# A nanobody against ribosomal protein bL21c

The starting design is a 118-residue nanobody that sits against the strands and neighbouring loops of its target, large ribosomal subunit protein bL21c. Every structure and outcome here is computed, and none has been confirmed by experiment.

Target: MKYAIVEISGRQFWIETGKYYDLNRIPTELEKEIILNRVLLANNDGEILIGKPYLDSVKVKGKILEHLRGRKTIVYKMRPKKKTRKKQGHRQDLTRVLIEEIKIN

Starting nanobody: QVQLQESGGGLVQPGGSLRLSCAASGFTFDNAVMSWVRQAPGEGREWVSSIFTISGNTYYADSVKGRFTIARDNVKNTLYLLMDSLKSDDTAVYYCARFDLDTRKLSWGQGTQVTVSS

Structure prediction before any mutation:
């Protein structure tokens, strides 16, 4: 069993080969291969490798599956003295990435 | 200094259950991944389960999915591994580990022996 913990845009993600993840928008064409190289920790069948700060020997290959928007979050603003609500929608731009390989050299 | 102490191991028959505990000291509200890792005699260490302490997201090795449950009690600063439907292949020393996501320091406990035998 291989997994890694990667840092993407200041957040940490647990990733495994063969799974997809919705990450902050990556401006890259669909079906293109990308490398996630900010690897904090990797596990290779019980051997744990720890980055200081990142593991140079571990490459995480991903493929861009689609660009999408996250769930619509409704934000209410209360207007002073009128006590009315203004409904606002907010969505994040996301990129779905399939993790194809965690390569440990 | 972070200190981790496992307990709850022992001898159990196949099909039995155990609850392992890992008491933690020296940290609170830390951005960390807490893990259970086991080592059978003559084998390397095998990752079992992990939990992100802030989000509460949990992860399991395929060999233990549906049988083991990882949990954390934030009030007691204690990590648990509830093991059900135990098999002889689960016999190992079980270690608690903490990976600090900010400092990238890995800390290990001393281990607790689990033996599954008739």
């Amino acid at each position: 069993m291989k997994y890694a913990i990667v840092e993407i845009s200041g957040r940490q993600f647990w990733i495994e080969t063969g799974k997809y993840y919705d990450l902050n928008r990556i401006p890259t064409e669909l079906e293109k291969e990308i490398i996630l190289n900010r690897v904090l920790l990797a596990n290779n069948d019980g051997e744990i490798l720890i980055g200081k700060p990142y593991l140079d020997s571990v490459k995480v290959k991903g493929k861009i599956l689609e660009h999408l928007r996250g769930r619509k979050t409704i934000v209410y603003k209360m207007r002073p003295k009128k006590k009315t609500r203004k409904k606002q929608g907010h969505r994040q731009d996301l990129t779905r990435v399939l993790i194809e390989e965690i390569k440990i050299n | 200094q972070v200190q981790l102490q496992e307990s709850g191991g022992g001898l159990v028959q196949p099909g039995g259950s155990l609850r392992l505990s890992c008491a933690a000291s020296g940290f609170t509200f830390d951005n960390a991944v807490m893990s259970w890792v086991r080592q059978a005699p003559g084998e390397g260490r095998e990752w079992v389960s992990s939990i992100f302490t802030i989000s509460g997201n949990t992860y399991y090795a395929d060999s233990v999915k549906g049988r083991f449950t990882i949990a954390r009690d934030n009030v007691k600063n204690t990590l648990y591994l509830l093991m059900d439907s135990l098999k002889s292949d689960d016999t190992a020393v079980y270690y608690c580990a903490r990976f600090d996501l900010d400092t990238r320091k890995l800390s290990w406990g001393q281990g607790t022996q689990v033996t599954v035998s008739s």

Numbering runs sequentially along each chain, not by an antibody scheme, and residues are the binder's unless assigned to the target. On one side, framework Trp47 and CDR2 residues Ser50, Phe52 and Tyr59 gather around target Trp14, while Val33 of CDR1 meets target Ile5. On the other, CDR3 residues Phe99, Arg104 and Leu106 cover a hydrophobic patch formed by target Leu40, Leu41, Ile48, Ile50 and Pro53. Each round modifies the parent sequence, meaning the best design so far.

## CDR3 and the hydrophobic patch

Round 1 makes the replacement Arg104Ile, where the arginine lies against target Leu40 and Pro53. The variant's predicted affinity increases greatly, and it becomes the parent sequence. Isoleucine touches the same residues, so the likely benefit is covering a nonpolar surface without pulling a charge out of water.

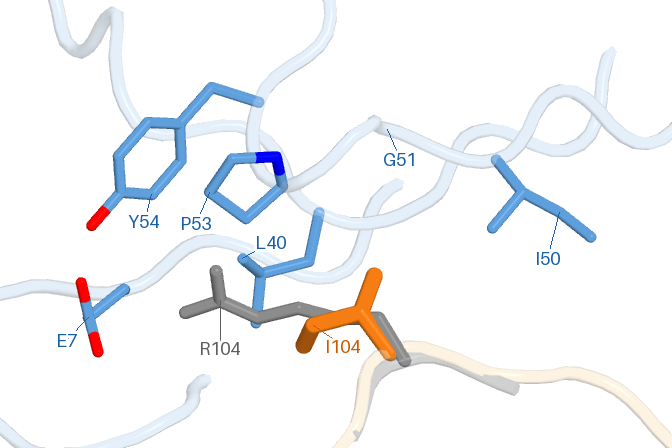
Arg104Ile, with the old side chain gray, the new one orange, and target residues including Leu40 and Pro53 blue. Dashes in these pictures mark polar contacts in a single prediction; a bond that most other predictions lack is treated as absent in the text.

Round 2 combines Ile104Val, on target Leu40 and Pro53, with Lys105Leu, at a position without a lasting contact. With these introduced, modelled affinity falls sharply. Valine keeps the same partners and Leu105 finds none, while Asn31 gains a hydrogen bond to target Gln12 and Val33 leaves target Ile5. Valine may fill the site less well, but either replacement could be responsible.

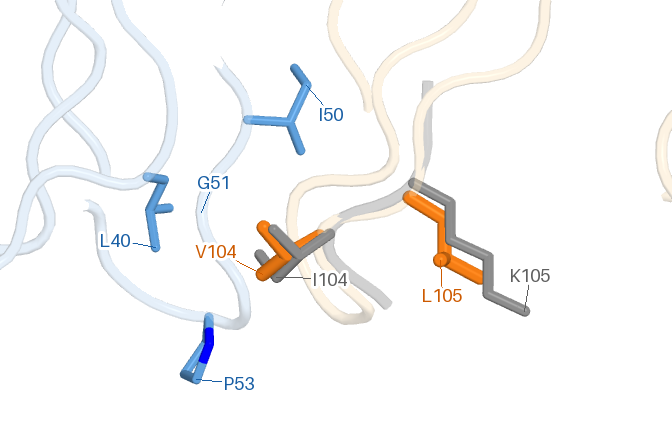
Ile104Val and Lys105Leu, with target Leu40, Ile50, Gly51 and Pro53.

Round 3 tries Val33Tyr, against target Ile5, and Ile104Arg, against target Leu40 and Pro53. Under this pair, the interface is expected to become much weaker. No reliable binding pose emerges. Restoring arginine presumably surrenders the earlier gain, so the tyrosine's own effect is unclear.

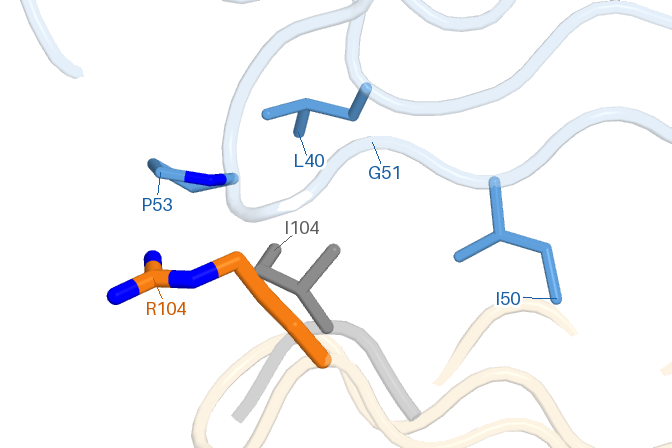
Ile104Arg overlaid on the parent's pose, with target Leu40, Ile50 and Pro53.

## Around target Trp14 and Ile5

Round 4 pairs Phe52Tyr, on target Trp14, with Leu106His, on target Ile48 and Ile50. The prediction for the pair is strongly unfavorable. The binder cannot be placed with confidence. A polar histidine may be a poor match for those isoleucines, though the added hydroxyl at 52 could also cost something.

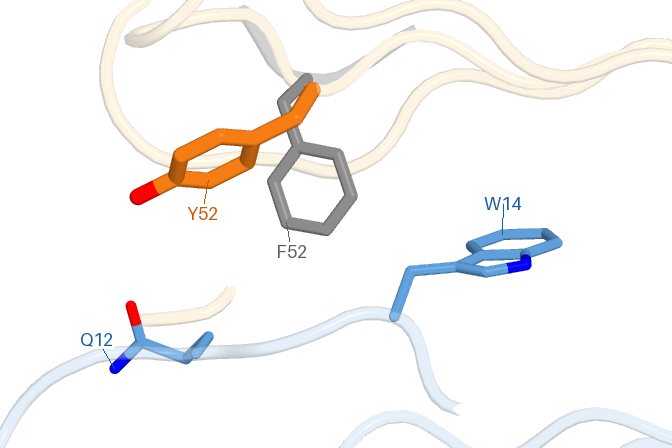
Phe52Tyr superposed on the parent's pose, beside target Gln12 and Trp14.

Round 5 introduces Ile54Gly, where isoleucine has no consistent partner, and Leu101Phe, where leucine touches target Gln12. The variant's computed affinity increases, and both replacements enter the parent sequence. Phe101 keeps target Gln12 and reaches target Ile5, which Phe99 gives up, while Phe52 picks up target Phe13. The ring's longer reach is a plausible explanation, although glycine may also help CDR2 settle.

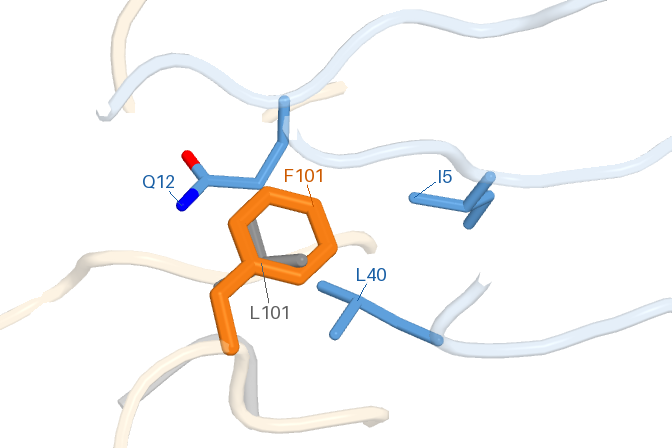
Leu101Phe, with target Ile5, Gln12 and Leu40.

Round 6 makes Phe101Gln alone, exchanging the ring that spans target Ile5 and Gln12. With glutamine introduced, predicted affinity falls steeply. There is no dependable pose to inspect, but the loss belongs to this position, which appears to need a broad nonpolar face that a flexible amide cannot offer.

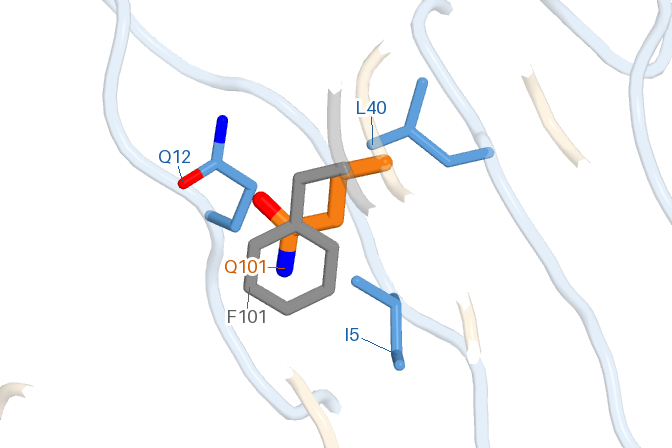
Phe101Gln overlaid on the parent's pose, with target Ile5, Gln12 and Leu40.

## The CDR2 face and the target's Gly51 loop

Round 7 combines Tyr59Ala, on target Trp14, with Ile104Thr, on target Leu40 and Pro53. The interface is predicted to become stronger, and both replacements are carried forward. Thr104 stays on target Pro53 and hydrogen-bonds to the backbone of target Gly51, while Ala59 touches target Tyr3 and Trp14. Trp47 moves from target Met1, Tyr3 and Trp14 to target Lys2, Asn43 and Gly46. The smaller residue at 59 may let this face reseat while threonine anchors CDR3, but their contributions cannot be separated.

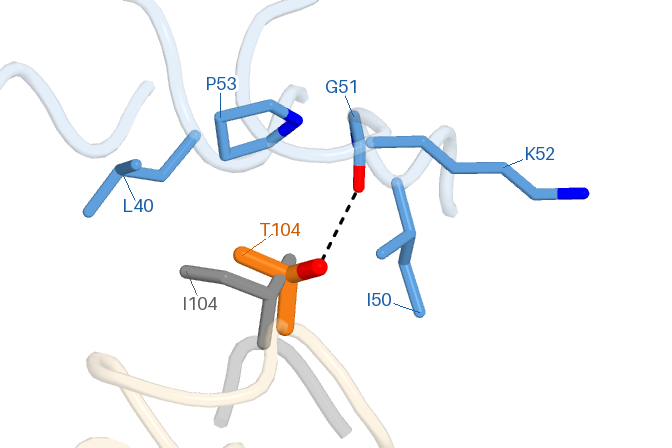
Ile104Thr, with target Leu40, Gly51 and Pro53.

Round 8 tries Ser50Ala and Thr104Ser. Ser50 hydrogen-bonds to target Tyr3 and lies against it and target Trp14, while Thr104 engages target Gly51 and Pro53. The computed effect is strongly unfavorable. Ala50 retains only target Trp14, and Ser104 keeps its backbone bond but loses target Pro53. The pose shifts, returning Trp47 to target Tyr3 and Trp14. Either the hydroxyl lost at 50 or the methyl lost at 104 could matter.

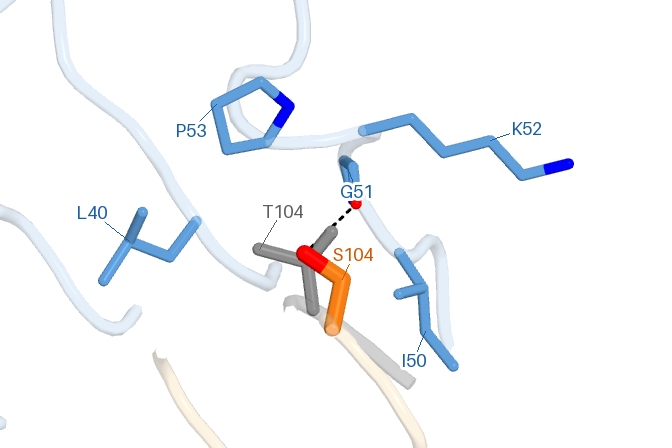
Thr104Ser beside target Ile50, Gly51 and Pro53.

Round 9 makes Phe52Asn, where the ring rests on target Trp14. The variant's predicted affinity decreases greatly. Asparagine touches target Phe13 and Trp14 and hydrogen-bonds to the latter's backbone. The binder shifts, with Asp30 and Asn31 engaging target Arg11 and Trp47 leaving target Lys2, Asn43 and Gly46. The new polar contacts apparently cannot make up for the phenyl ring and the seating it supports.

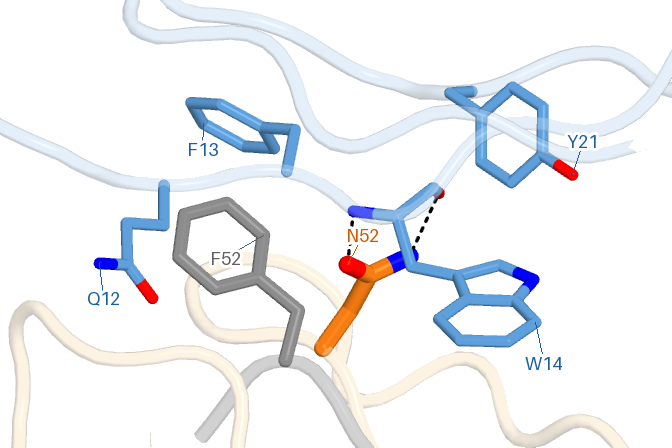
Phe52Asn, with the parent laid onto the variant's pose, beside target Gln12, Phe13 and Trp14.

Round 10 pairs Asn31Tyr, which grazes target Gln12, with Ser50Ala, at the hydrogen bond to target Tyr3. With both introduced, modelled affinity holds about steady, and the parent sequence stays. Tyr31 hydrogen-bonds to the backbone and side chain of target Gln12. Ala50 loses its bond but still touches target Tyr3 and Trp14. This points toward Thr104Ser as the problem in round 8, unless Tyr31 is masking a cost here.

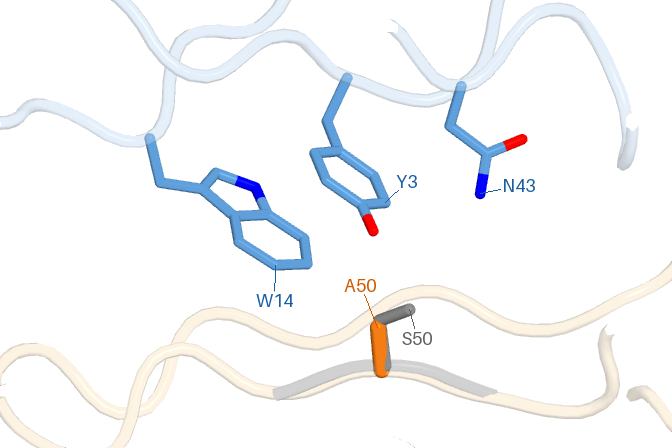
Ser50Ala, with target Tyr3, Trp14 and Asn43.

## The surface around target Tyr3 and Ile5

Round 11 combines Ala59Ser, on target Tyr3 and Trp14, with Phe101Gln, on target Ile5 and Gln12. Under these replacements, the interface is expected to become far weaker. No trustworthy pose results. Glutamine at 101 is enough for a large loss in round 6, so we learn little about serine at 59.

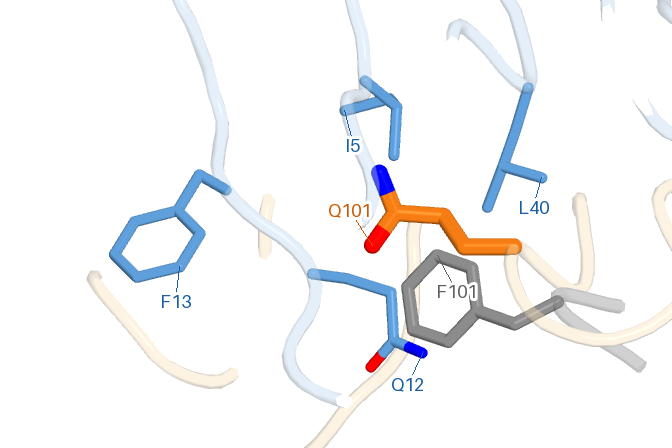
Phe101Gln superposed on the parent's pose, near target Ile5, Gln12 and Phe13.

Round 12 tries Val33Thr, against target Ile5, and Ile51Arg, where isoleucine only brushes target Trp14. The pair is predicted to be highly unfavorable. The binder's placement is uncertain, so contacts offer no explanation. Threonine would bring a hydroxyl to a nonpolar contact, and arginine might disturb the packing that supports CDR2.

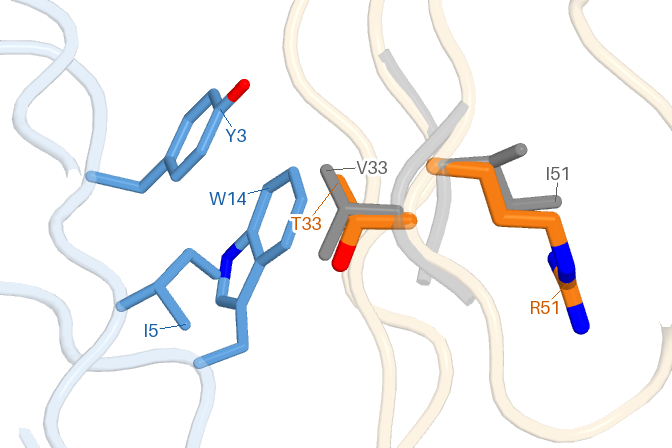
Val33Thr and Ile51Arg overlaid on the parent's pose, with target Tyr3, Ile5 and Trp14.

Round 13 introduces Val33Leu, again at target Ile5, and Leu106Asp, where leucine now contacts target Ile50. The variant's computed affinity decreases sharply. It too lacks a reliable pose. A carboxylate on the hydrophobic patch is the natural suspect, though leucine could also crowd position 33.

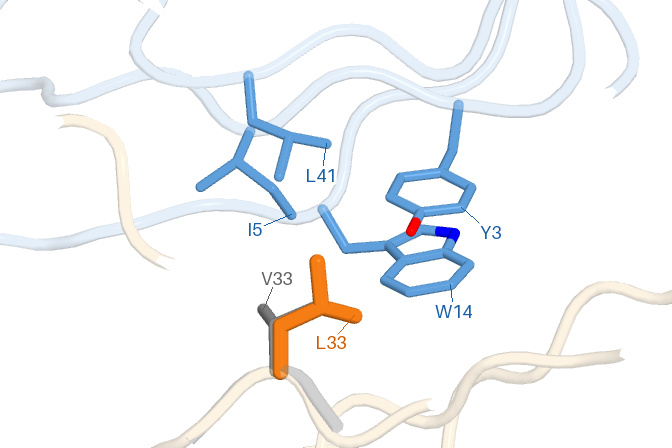
Val33Leu laid onto the parent's pose, with target Tyr3, Ile5, Trp14 and Leu41.

## CDR3 along target Leu40 and Ile50

Round 14 pairs Ala59Ile, on target Tyr3 and Trp14, with Thr104Ile, at target Gly51 and Pro53. With the isoleucines introduced, predicted affinity falls. Ile59 adds target Lys2, and Ile104 touches target Leu40, Gly51 and Pro53 without the hydrogen bond. Meanwhile Phe99 loses target Ile50 and Phe101 loses target Ile5. The missing bond, or extra bulk easing those rings off their partners, may explain the decline.

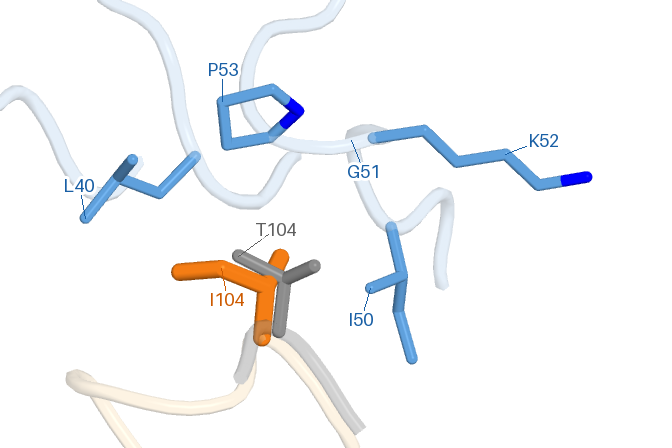
Thr104Ile, with target Leu40, Gly51 and Pro53.

Round 15 makes Phe52His, on target Trp14, and Phe99Leu, whose ring spans target Leu40, Leu41 and Ile50. The modelled interface becomes much weaker. Histidine still meets target Trp14, but Leu99 reaches only target Leu41. Reduced coverage of the patch probably hurts, and the more polar ring at 52 may add to the loss.

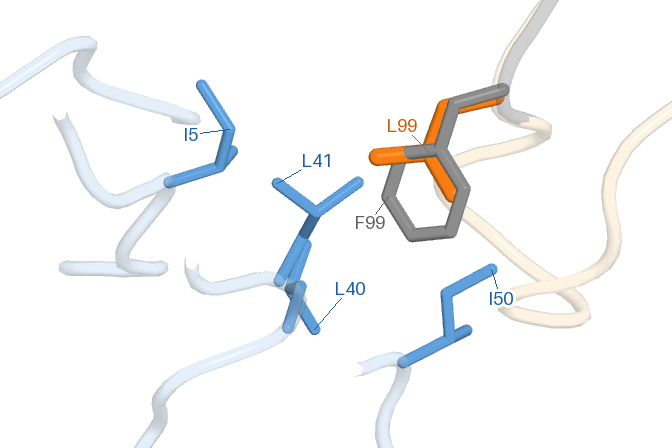
Phe99Leu, with target Ile5, Leu40, Leu41 and Ile50.

Round 16 combines Lys105Arg, where lysine has no regular partner, with Leu106Phe, on target Ile50. The prediction is essentially no effect, and neither is kept. Arg105 remains unengaged, while Phe106 spreads over target Leu41, Ile48 and Ile50. Phe99 loses target Ile50, so the larger residue may simply be redistributing contact within CDR3.

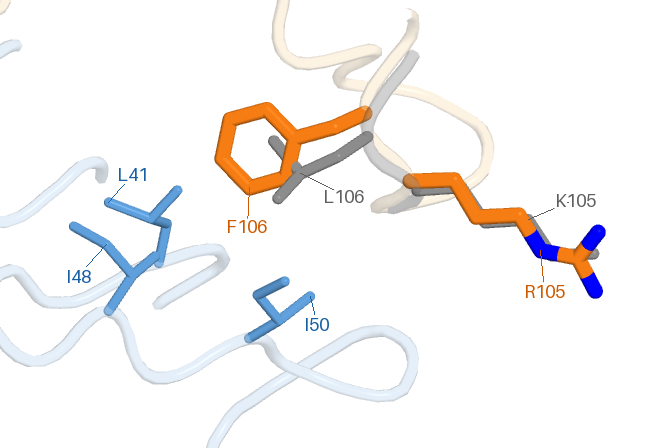
Leu106Phe and Lys105Arg, with target Leu41, Ile48 and Ile50.

## CDR2 beside target Trp14

Round 17 makes Ser50Trp, where serine sits against target Tyr3 and Trp14 and hydrogen-bonds to the tyrosine. With tryptophan introduced, computed affinity falls steeply. No convincing pose is found. Since alanine can be accommodated in round 10, the likelier problem is fitting an indole beside the target's rings, more than losing the hydroxyl.

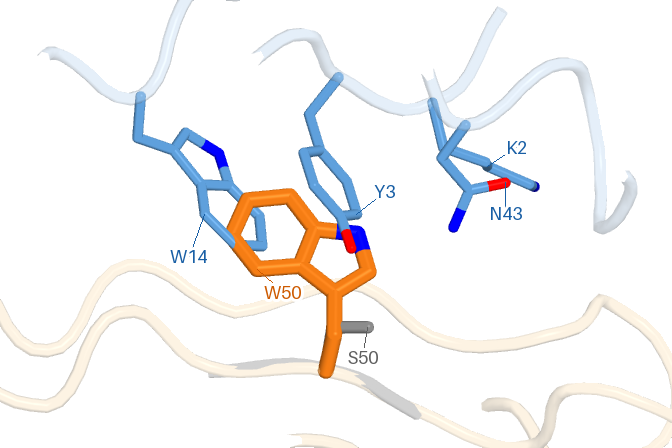
Ser50Trp overlaid on the parent's pose, with target Lys2, Tyr3, Trp14 and Asn43.

Round 18 restores starting residues through Ala59Tyr, on target Tyr3 and Trp14, and Phe101Leu, on target Ile5 and Gln12. Under this pair, the interface is predicted to become far weaker. Tyr59 keeps only target Trp14, and Leu101 only target Gln12. The pose shifts and Trp47 returns to its original partners even with Thr104 present, which fits the idea that a small residue at 59 helps seat this face. The loss itself may come from either replacement.

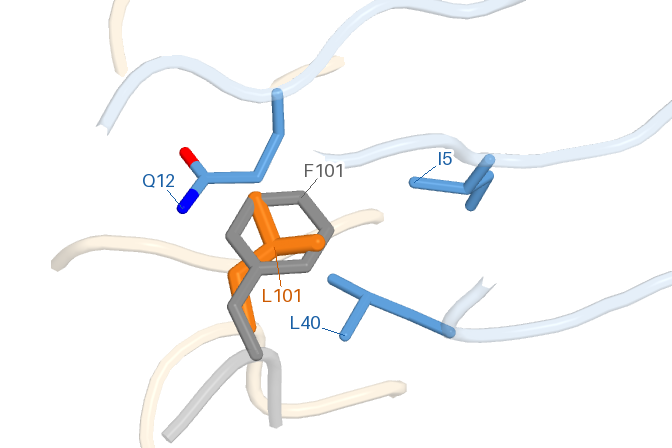
Phe101Leu, with target Ile5, Gln12 and Leu40.

Round 19 tries Thr58Val, where threonine makes only glancing contact with target Trp14 and Glu16. The computed effect is about neutral, and the parent sequence is retained. Valine skims the same residues, suggesting that this hydroxyl contributes little to the interface.

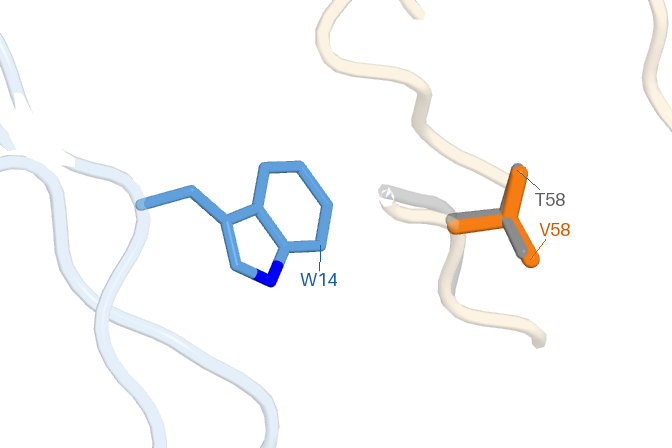
Thr58Val beside target Trp14.

## The interface as a whole

The best design is the one from round 7, carrying Ile54Gly, Tyr59Ala, Leu101Phe and Arg104Thr relative to the start. Its interface is confidently modelled, and its predicted binding is far stronger than the starting nanobody's.

Final nanobody: QVQLQESGGGLVQPGGSLRLSCAASGFTFDNAVMSWVRQAPGEGREWVSSIFTGSGNTAYADSVKGRFTIARDNVKNTLYLLMDSLKSDDTAVYYCARFDFDTTKLSWGQGTQVTVSS

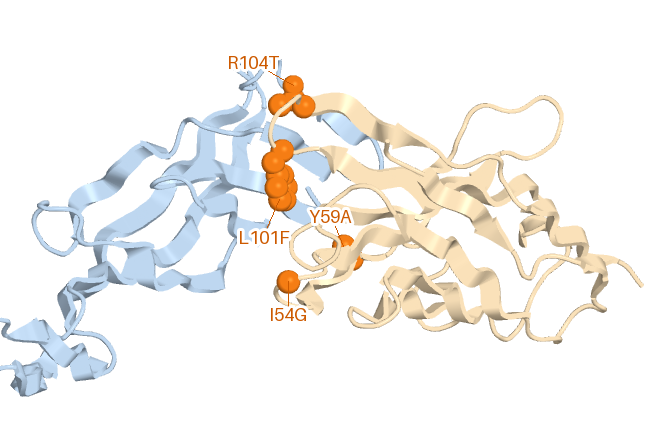
The final complex, with the target pale blue, the binder pale orange and the side chains that differ from the start as orange spheres.

The predictions favor a CDR3 that lays broad nonpolar side chains across this target: Phe99 over target Leu40, Leu41 and Ile50, Phe101 over target Ile5 and Gln12, and leucine or phenylalanine at 106 against target Ile50. At 104 they favor an uncharged, branched residue. Isoleucine does far better than arginine, and the best design uses threonine, which both touches target Pro53 and bonds to the backbone of target Gly51. Valine and serine fare poorly there, though each is seen only alongside another replacement.

Around target Tyr3 and Trp14, the preferred arrangement is phenylalanine at 52 with small residues at 50 and 59. Val33 on target Ile5 completes the middle of the interface. Trp47, Asn57 on target Trp14, and a salt bridge from Asp62 to target Lys2 also take part, although none is varied here.

The clearest things to avoid, judging by the single replacements, are arginine at 104, a polar amide in place of the ring at 52 or 101, and a bulky residue at 50. Paired replacements also caution against polar or charged side chains at 106. Overall, the models favor hydrogen bonds that accompany the nonpolar packing over those gained at its expense.